Student: The target is a DUF6869 domain-containing protein from Microbulbifer: MSKDWDRYTDRDKDELAESWFTECEHNDMDVRFYRDLMCQMYVEASDNFIWSFIHRALVIAHKDSDLEQLAAGPMEHFLAKYGDEWIDEIEMVASKHYRFARLLTGSWKTSTSDHVWRRVEAIQEKVHDPLPW

The starting design is an 86-residue minibinder: SEEELAEELEELKESLAEAVDRVGEKLESGEMTKEEAIKIAADYLFQYSKLRVKARKNYPDSEKLKKIQEKIQVLFIEMEAIIANN

In silico complex, binder last:
């Protein structure tokens, strides 16, 4: 029943991300294998795994609609659940990697602590070409 | 319309809140497996994802829609915690 998330290679994470983006794009209610797997990840996987998945997905994303899904889904989820523990790392990565800072512009405050959100907003404000929402 | 979309989001929020309670009870009693609960959560997440895109693209400045989305996210976090702890 539980997945062995620790055995996922980068290639496995890339496949998960690419397939999930494809399912999101098709918007077919009956095609749901990767969407179910994403939800299983949220329930079962560690913060370290989900962080690694987000970065693999960021590399794999081909277009702004992929970034929008990543920002509004897993990234917002990560901020809500783990933001207090990870905000220093989030800031550090955003300062070094513009594409990640841009990803954050697509994330909204949805149950993220005020402290974390204020620091995310500071990152967002520095991005010149934010995601469209 | 913004009003129609707010109604759809509110209905989803209310349905999800009921599902959180029901899933929690059935997981505790053993009537439902974690796998079944994950599928229910994923169904709600998919429905929300469609409404979220529509809301954000068409009404990005709506405080009303933002507040409903915040409440929905809280419910997903609760659902995930319930599933993870049973």
């Amino acid at each position: 029943m539980s997945k062995d998330w620790d055995r996922y290679t980068d290639r496995d994470k890339d496949e998960l991300a690419e397939s999930w983006f494809t399912e999101c794009e098709h918007n077919d209610m009956d095609v749901r294998f990767y969407r179910d797997l994403m939800c299983q990840m949220y329930v079962e996987a560690s913060d370290n795994f989900i962080w690694s998945f987000i970065h693999r997905a960021l590399v794999i994303a081909h277009k702004d609609s992929d970034l929008e899904q990543l920002a509004a889904g897993p990234m917002e989820h990560f901020l809500a659940k783990y933001g207090d523990e990870w905000i220093d790392e989030i800031e550090m990565v955003a300062s070094k990697h513009y594409r990640f800072a841009r990803l954050l512009t697509g994330s909204w405050k949805t149950s993220t602590s005020d402290h974390v959100w204020r620091r995310v907003e500071a990152i967002q404000e520095k991005v010149h070409d934010p995601l469209p929402w | 319309s913004e009003e129609e979309l707010a109604e759809e989001l509110e209905e989803l929020k209310e349905s999800l809140a009921e599902a959180v309670d029901r899933v929690g009870e059935k997981l505790e009693s053993g009537e439902m497996t974690k796998e079944e609960a994950i599928k229910i959560a994923a169904d709600y997440l998919f429905q929300y994802s469609k409404l979220r895109v529509k809301a954000r693209k068409n009404y990005p400045d709506s405080e009303k829609l933002k507040k409903i989305q915040e409440k929905i996210q809280v419910l997903f976090i609760e659902m995930e915690a319930i599933i993870a702890n049973n």

Where do they meet?

Tutor: Binder helices 2 and 3 lie against target helices bearing R32, C39, Y42, E76 and K81, and loops bearing N27, M29, W108, S111 and W133. All structures and binding effects here are computed, not measured.

Student: Binder L45, in helix 2, rests against target Y42. Should L45Q go into affinity maturation?

Tutor: No; it is predicted to undermine binding. Glutamine only grazes Y42, probably because a polar amide replaces leucine poorly against an aromatic ring.

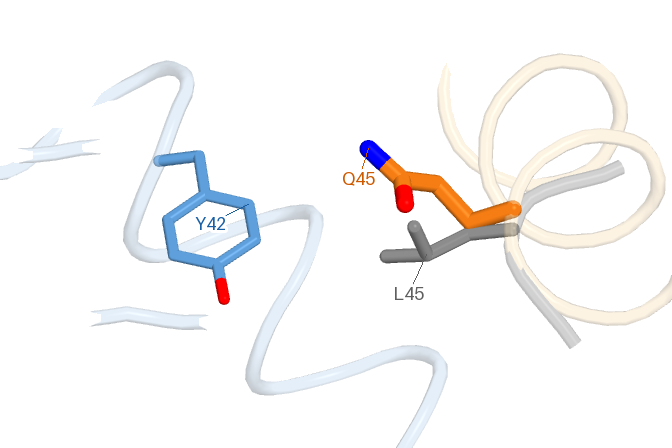
L45Q beside target Y42, with the old side chain gray, the new one orange and target residues blue. In every panel, a dashed line is a polar contact in that particular model; only those that persist from model to model count as bonds in the text.

Student: Binder R56, in helix 2, pairs with target E76 and touches W108 and W133. Binder E80, in helix 3, meets target Y42, V43, H77 and K81. Would you keep R56H+E80R or drop it?

Tutor: Drop it; predicted binding suffers greatly. No reliable bound arrangement emerges. Reversing a charge beside target K81 may contribute, but neither mutation is isolated.

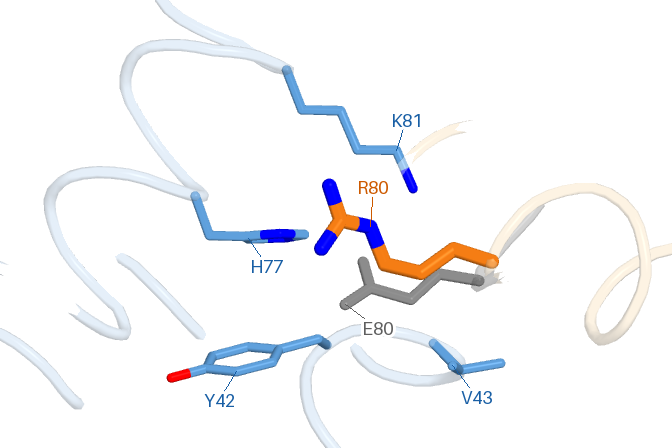
E80R with target Y42, V43, H77 and K81.

Student: Binder L45 touches target Y42, and Q73, in binder helix 3, touches target T110. With L45I+Q73D, is binding tightened or loosened?

Tutor: Greatly loosened, by the prediction. Isoleucine meets target C39 instead, while aspartate hydrogen-bonds to target T110 and S111. Those bonds apparently cannot offset lost packing, including contacts with target W108, H77 and K81.

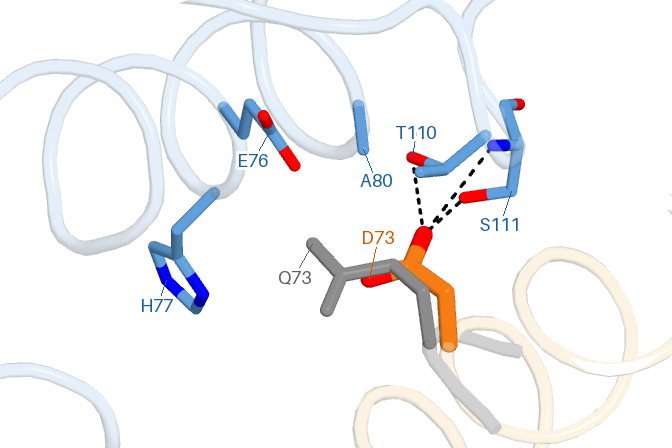
Q73D with target E76, T110 and S111.

Student: In binder helix 2, F46 lies against target N27, M29 and R35, and V53 against target W133. Is F46T+V53A better, worse or the same as the running best?

Tutor: Worse, as modelled. Threonine retains only M29, and alanine makes no lasting contact. Both smaller side chains probably leave useful surface uncovered.

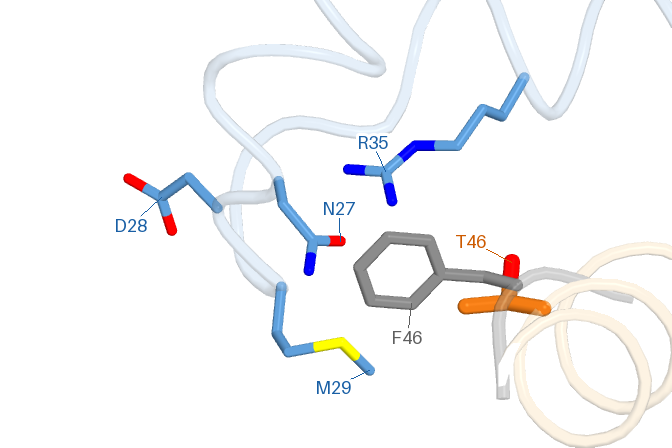
F46T with target N27, M29 and R35.

Student: Binder R56 forms its salt bridge with target E76, and binder Q69, in helix 3, touches target W108. Should R56I+Q69E go forward?

Tutor: No; computed binding weakens. Isoleucine stays against target W108 and W133 without the bridge, and glutamate still meets W108. The added negative charge may suit the neighbourhood of E76 poorly, though either mutation could be responsible.

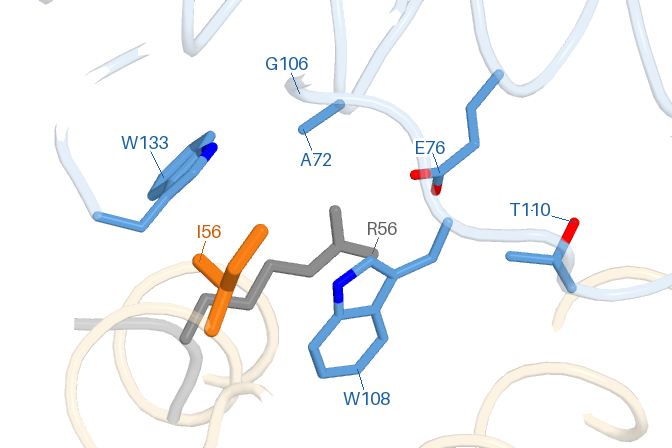
R56I with target E76, W108 and W133.

Student: Would you keep or drop R56W, which replaces that same bridging arginine alone?

Tutor: Either way; predicted binding hardly shifts, so the starting design stays. Tryptophan spreads across target E68, G106, W108, L131 and W133, while binder R52 takes over the E76 bridge, which may compensate.

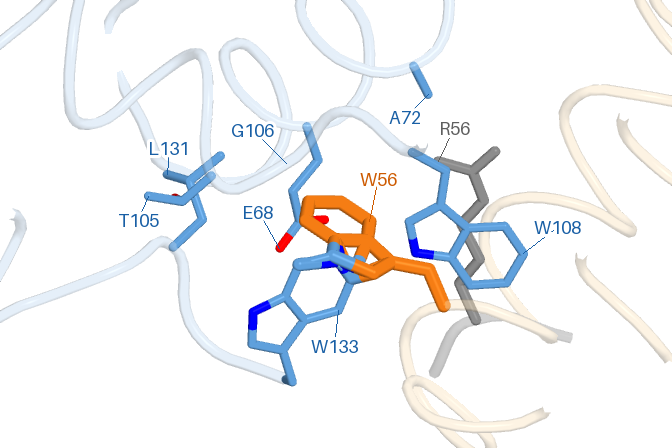
R56W with target E68, W108, L131 and W133.

Student: Binder V53 and R56 both touch target W133, with the arginine also reaching E76 and W108. Does V53I+R56A tighten or loosen binding?

Tutor: It tightens predicted binding, and this mutant becomes the running best. Isoleucine meets W133, alanine meets both tryptophans, and binder R52 engages target E76, W108 and the G106 backbone. R52 also shifts this way in the R56W and R56I+Q69E mutants, so that alone cannot explain the gain. The new pair may simply fit better together.

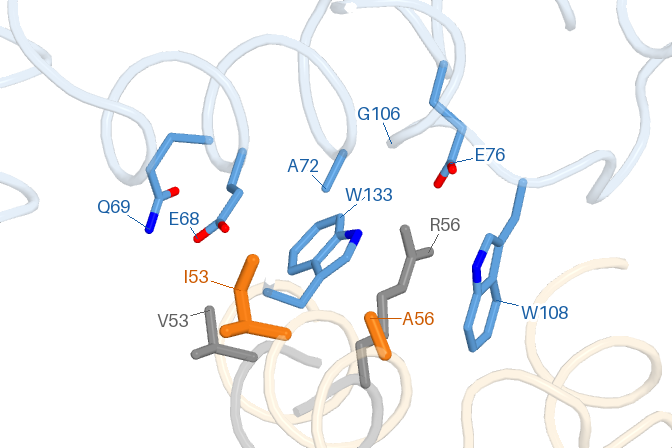
V53I+R56A with target E76, W108 and W133.

Student: Binder A42, in helix 2, sits against target D36 and C39. Is A42S better, worse or the same?

Tutor: About the same in the prediction, so alanine stays. Serine adds hydrogen bonds to target D36 and the R35 backbone, perhaps only repaying the cost of taking its hydroxyl out of water.

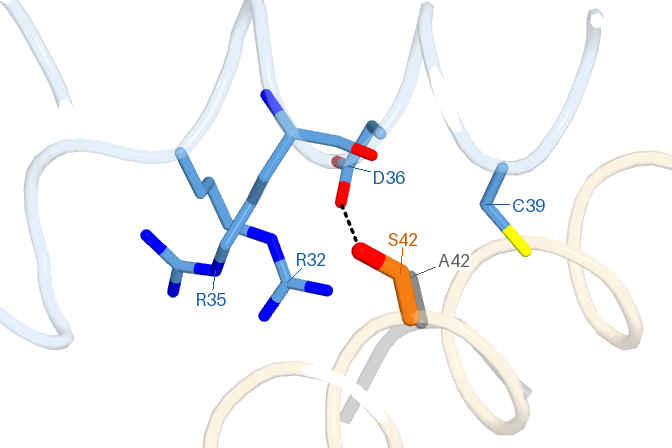
A42S with target R35, D36 and C39.

Student: Binder E70, in helix 3, now lies along target T110 and S111. Should E70D go into maturation?

Tutor: No; it is expected to undermine binding. Aspartate bonds to the S111 backbone but loses the packing, and binder Q73 loses its hydrogen bonds to S111. The shorter side chain seems to disturb the fit along this loop.

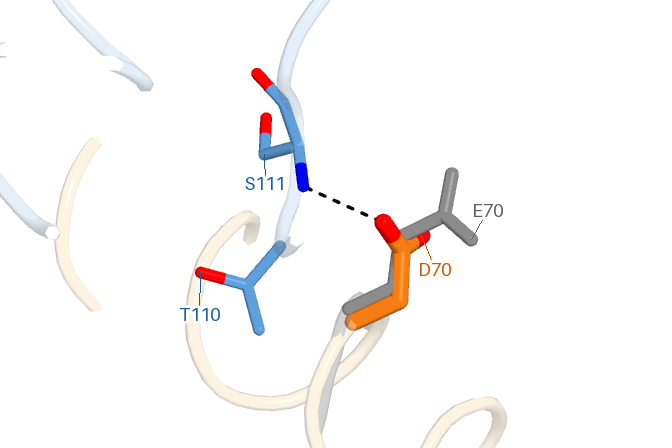
E70D with target T110 and S111.

Student: Binder K50, in helix 2, has no consistent partner on the target. Keep K50Q or drop it?

Tutor: Keep it; predicted binding improves, and it joins the running best. Glutamine hydrogen-bonds to target N27 and leans on M29. A neutral amide plausibly suits this loop better than a positive charge near target R35.

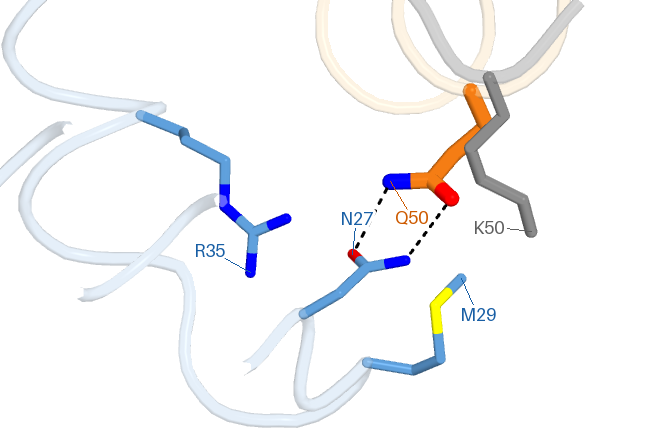
K50Q with target N27, M29 and R35.

Student: Binder E70 still touches target T110 and S111. With E70Q, is binding tightened or loosened?

Tutor: Seemingly neither, as computed, so glutamate stays. Glutamine preserves both contacts. Set beside E70D, this suggests that length matters more than charge here.

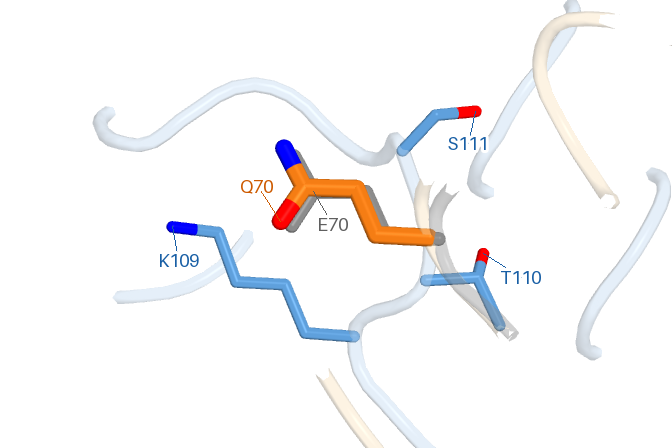
E70Q with target K109, T110 and S111.

Student: In binder helix 2, S49 has no stable contact, while R52 engages target A72, E76, G106 and W108. How does S49D+R52G compare with the running best?

Tutor: Far worse, by the prediction. Aspartate merely brushes A72, glycine holds nothing, and binder I53 loses target Q69 and W133. Losing the arginine's network is a likely cause, and glycine can also destabilize a helix, but the aspartate may share the blame.

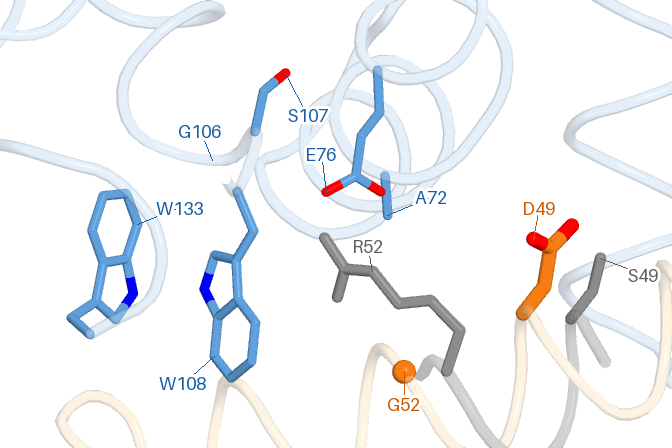
S49D+R52G with target A72, E76, G106 and W108.

Student: Binder D43, in helix 2, forms a salt bridge with target R32, and V74, in binder helix 3, skims target S111. Should D43G+V74I go forward?

Tutor: Optional; modelled binding seems unaffected, and the pair is left out. Glycine scarcely reaches R32, and isoleucine finds no lasting partner. This salt bridge appears dispensable.

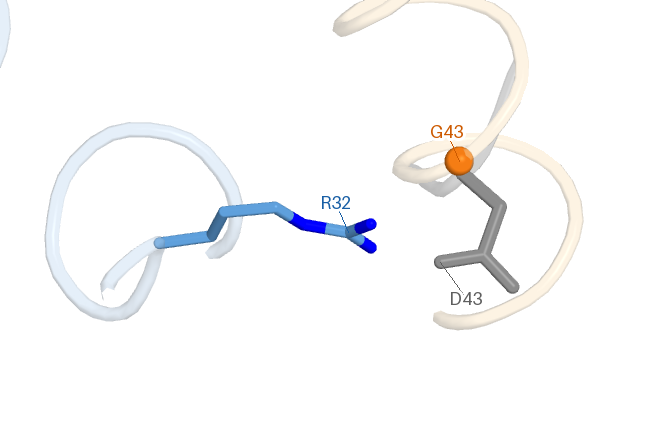
D43G with target R32.

Student: In binder helix 2, E35 touches target M1 and bonds to its backbone, while A42 meets target D36 and C39. Would you keep E35D+A42S?

Tutor: Either way; predicted binding holds level, and the running best stands. Aspartate retains the backbone bond, and serine again bonds to target R35 and D36. Both positions seem to tolerate these conservative changes.

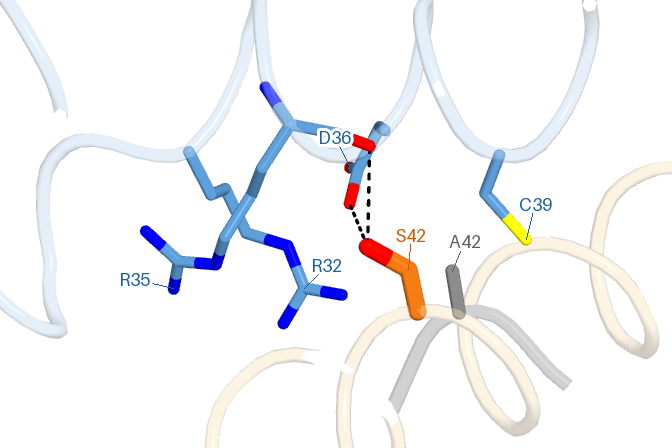
A42S with target R32, R35, D36 and C39.

Student: Binder R52 holds target E76, G106 and W108, while binder Q73 touches target A80 and hydrogen-bonds to T110 and S111. Does R52G+Q73K tighten or loosen binding?

Tutor: It loosens it, in the model. Glycine loses the arginine's contacts, and lysine trades the loop hydrogen bonds for a salt bridge to E76. That bridge may partly replace the arginine's, though the pairing leaves this uncertain.

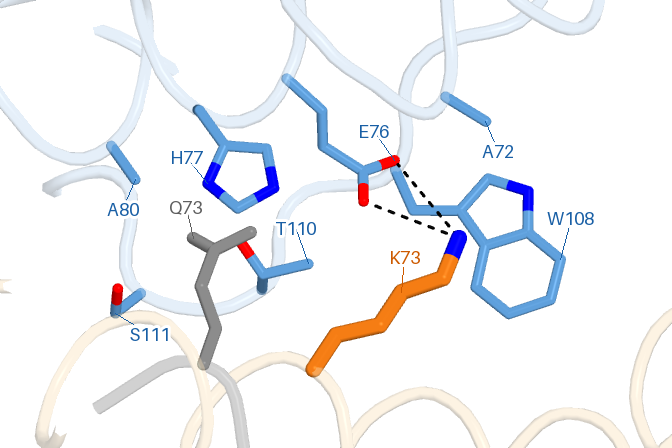
Q73K with target E76, W108, T110 and S111.

Student: Binder A56 nestles against target W108 and W133. Is A56K better, worse or the same?

Tutor: Far worse, as predicted. Lysine still touches both rings, so the local contacts do not explain the drop. Bulk alone seems unlikely, given R56W. Perhaps its charge is costly without the salt bridge that the original arginine makes.

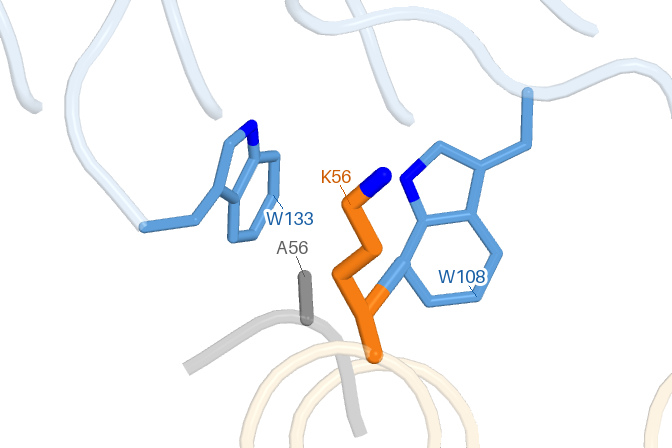
A56K with target W108 and W133.

Student: Binder A42 meets target D36 and C39, and binder F46 now covers target M29, R32 and R35. Should A42I+F46K go into maturation?

Tutor: No; it is predicted to undermine binding severely. Isoleucine reaches target C39, Q40 and V43, while lysine leaves the phenylalanine's patch to pair with target D36. Binder Q50 also loses its bond to target N27. Crowding or the missing ring could outweigh the new salt bridge.

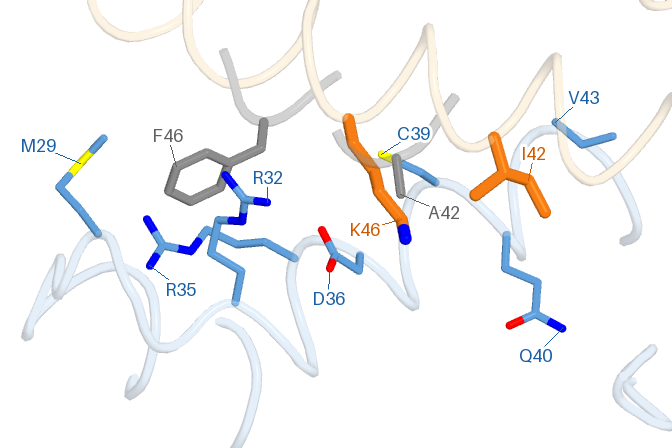
A42I+F46K with target M29, R35, D36, C39 and V43.

Student: Binder A56 touches both target tryptophans, and its neighbour K57 touches target W133. Keep A56L+K57I or drop it?

Tutor: Either way; computed binding barely moves, so neither is carried forward. Leucine meets target E68, G106, W108 and P132, and isoleucine meets E68. These gains may be offset by lost contact with W133.

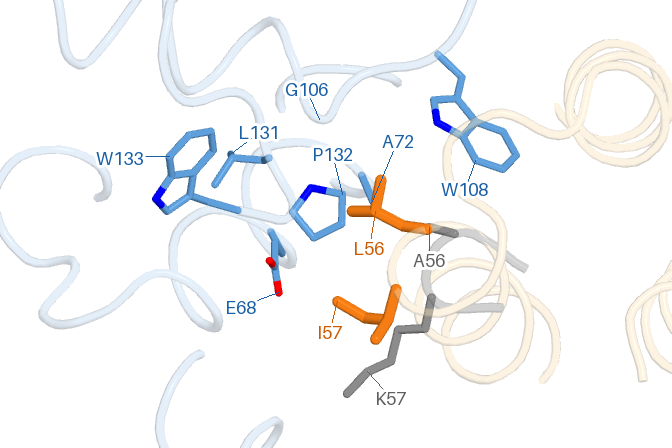
A56L+K57I with target E68, W108, P132 and W133.

Student: Which design is best overall?

Tutor: The one carrying K50Q+V53I+R56A, predicted to bind far better than the start, with a confidently modelled interface: SEEELAEELEELKESLAEAVDRVGEKLESGEMTKEEAIKIAADYLFQYSQLRIKAAKNYPDSEKLKKIQEKIQVLFIEMEAIIANN

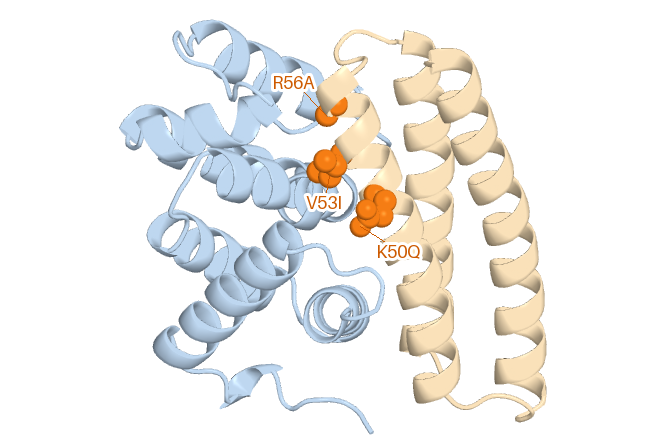
The final complex, with the target pale blue, the binder pale orange and side chains that differ from the start as orange spheres.

Student: What does this target want from a binder?

Tutor: Around target W108 and W133, the predictions favor isoleucine at binder position 53 together with alanine at 56, beside an arginine at 52 that reaches target E76 and the G106 backbone. Larger nonpolar residues at 56 can be tolerated, without evident gain. Along the same helix they favor glutamine at 50 for target N27 and M29, leucine at 45 for target Y42, a small residue at 42 and, judging from paired mutations, phenylalanine at 46.

On binder helix 3, they favor the reach of glutamate or glutamine at 70. Glutamine at 73 for target T110 and S111, and glutamate at 80 for target H77 and K81, also look worth retaining, although neither is changed alone.

They disfavor lysine at 56, glutamine at 45, aspartate at 70 and the mutants with glycine at 52. An extra hydrogen bond or salt bridge does not by itself promise better predicted binding, especially when existing packing is lost along the way.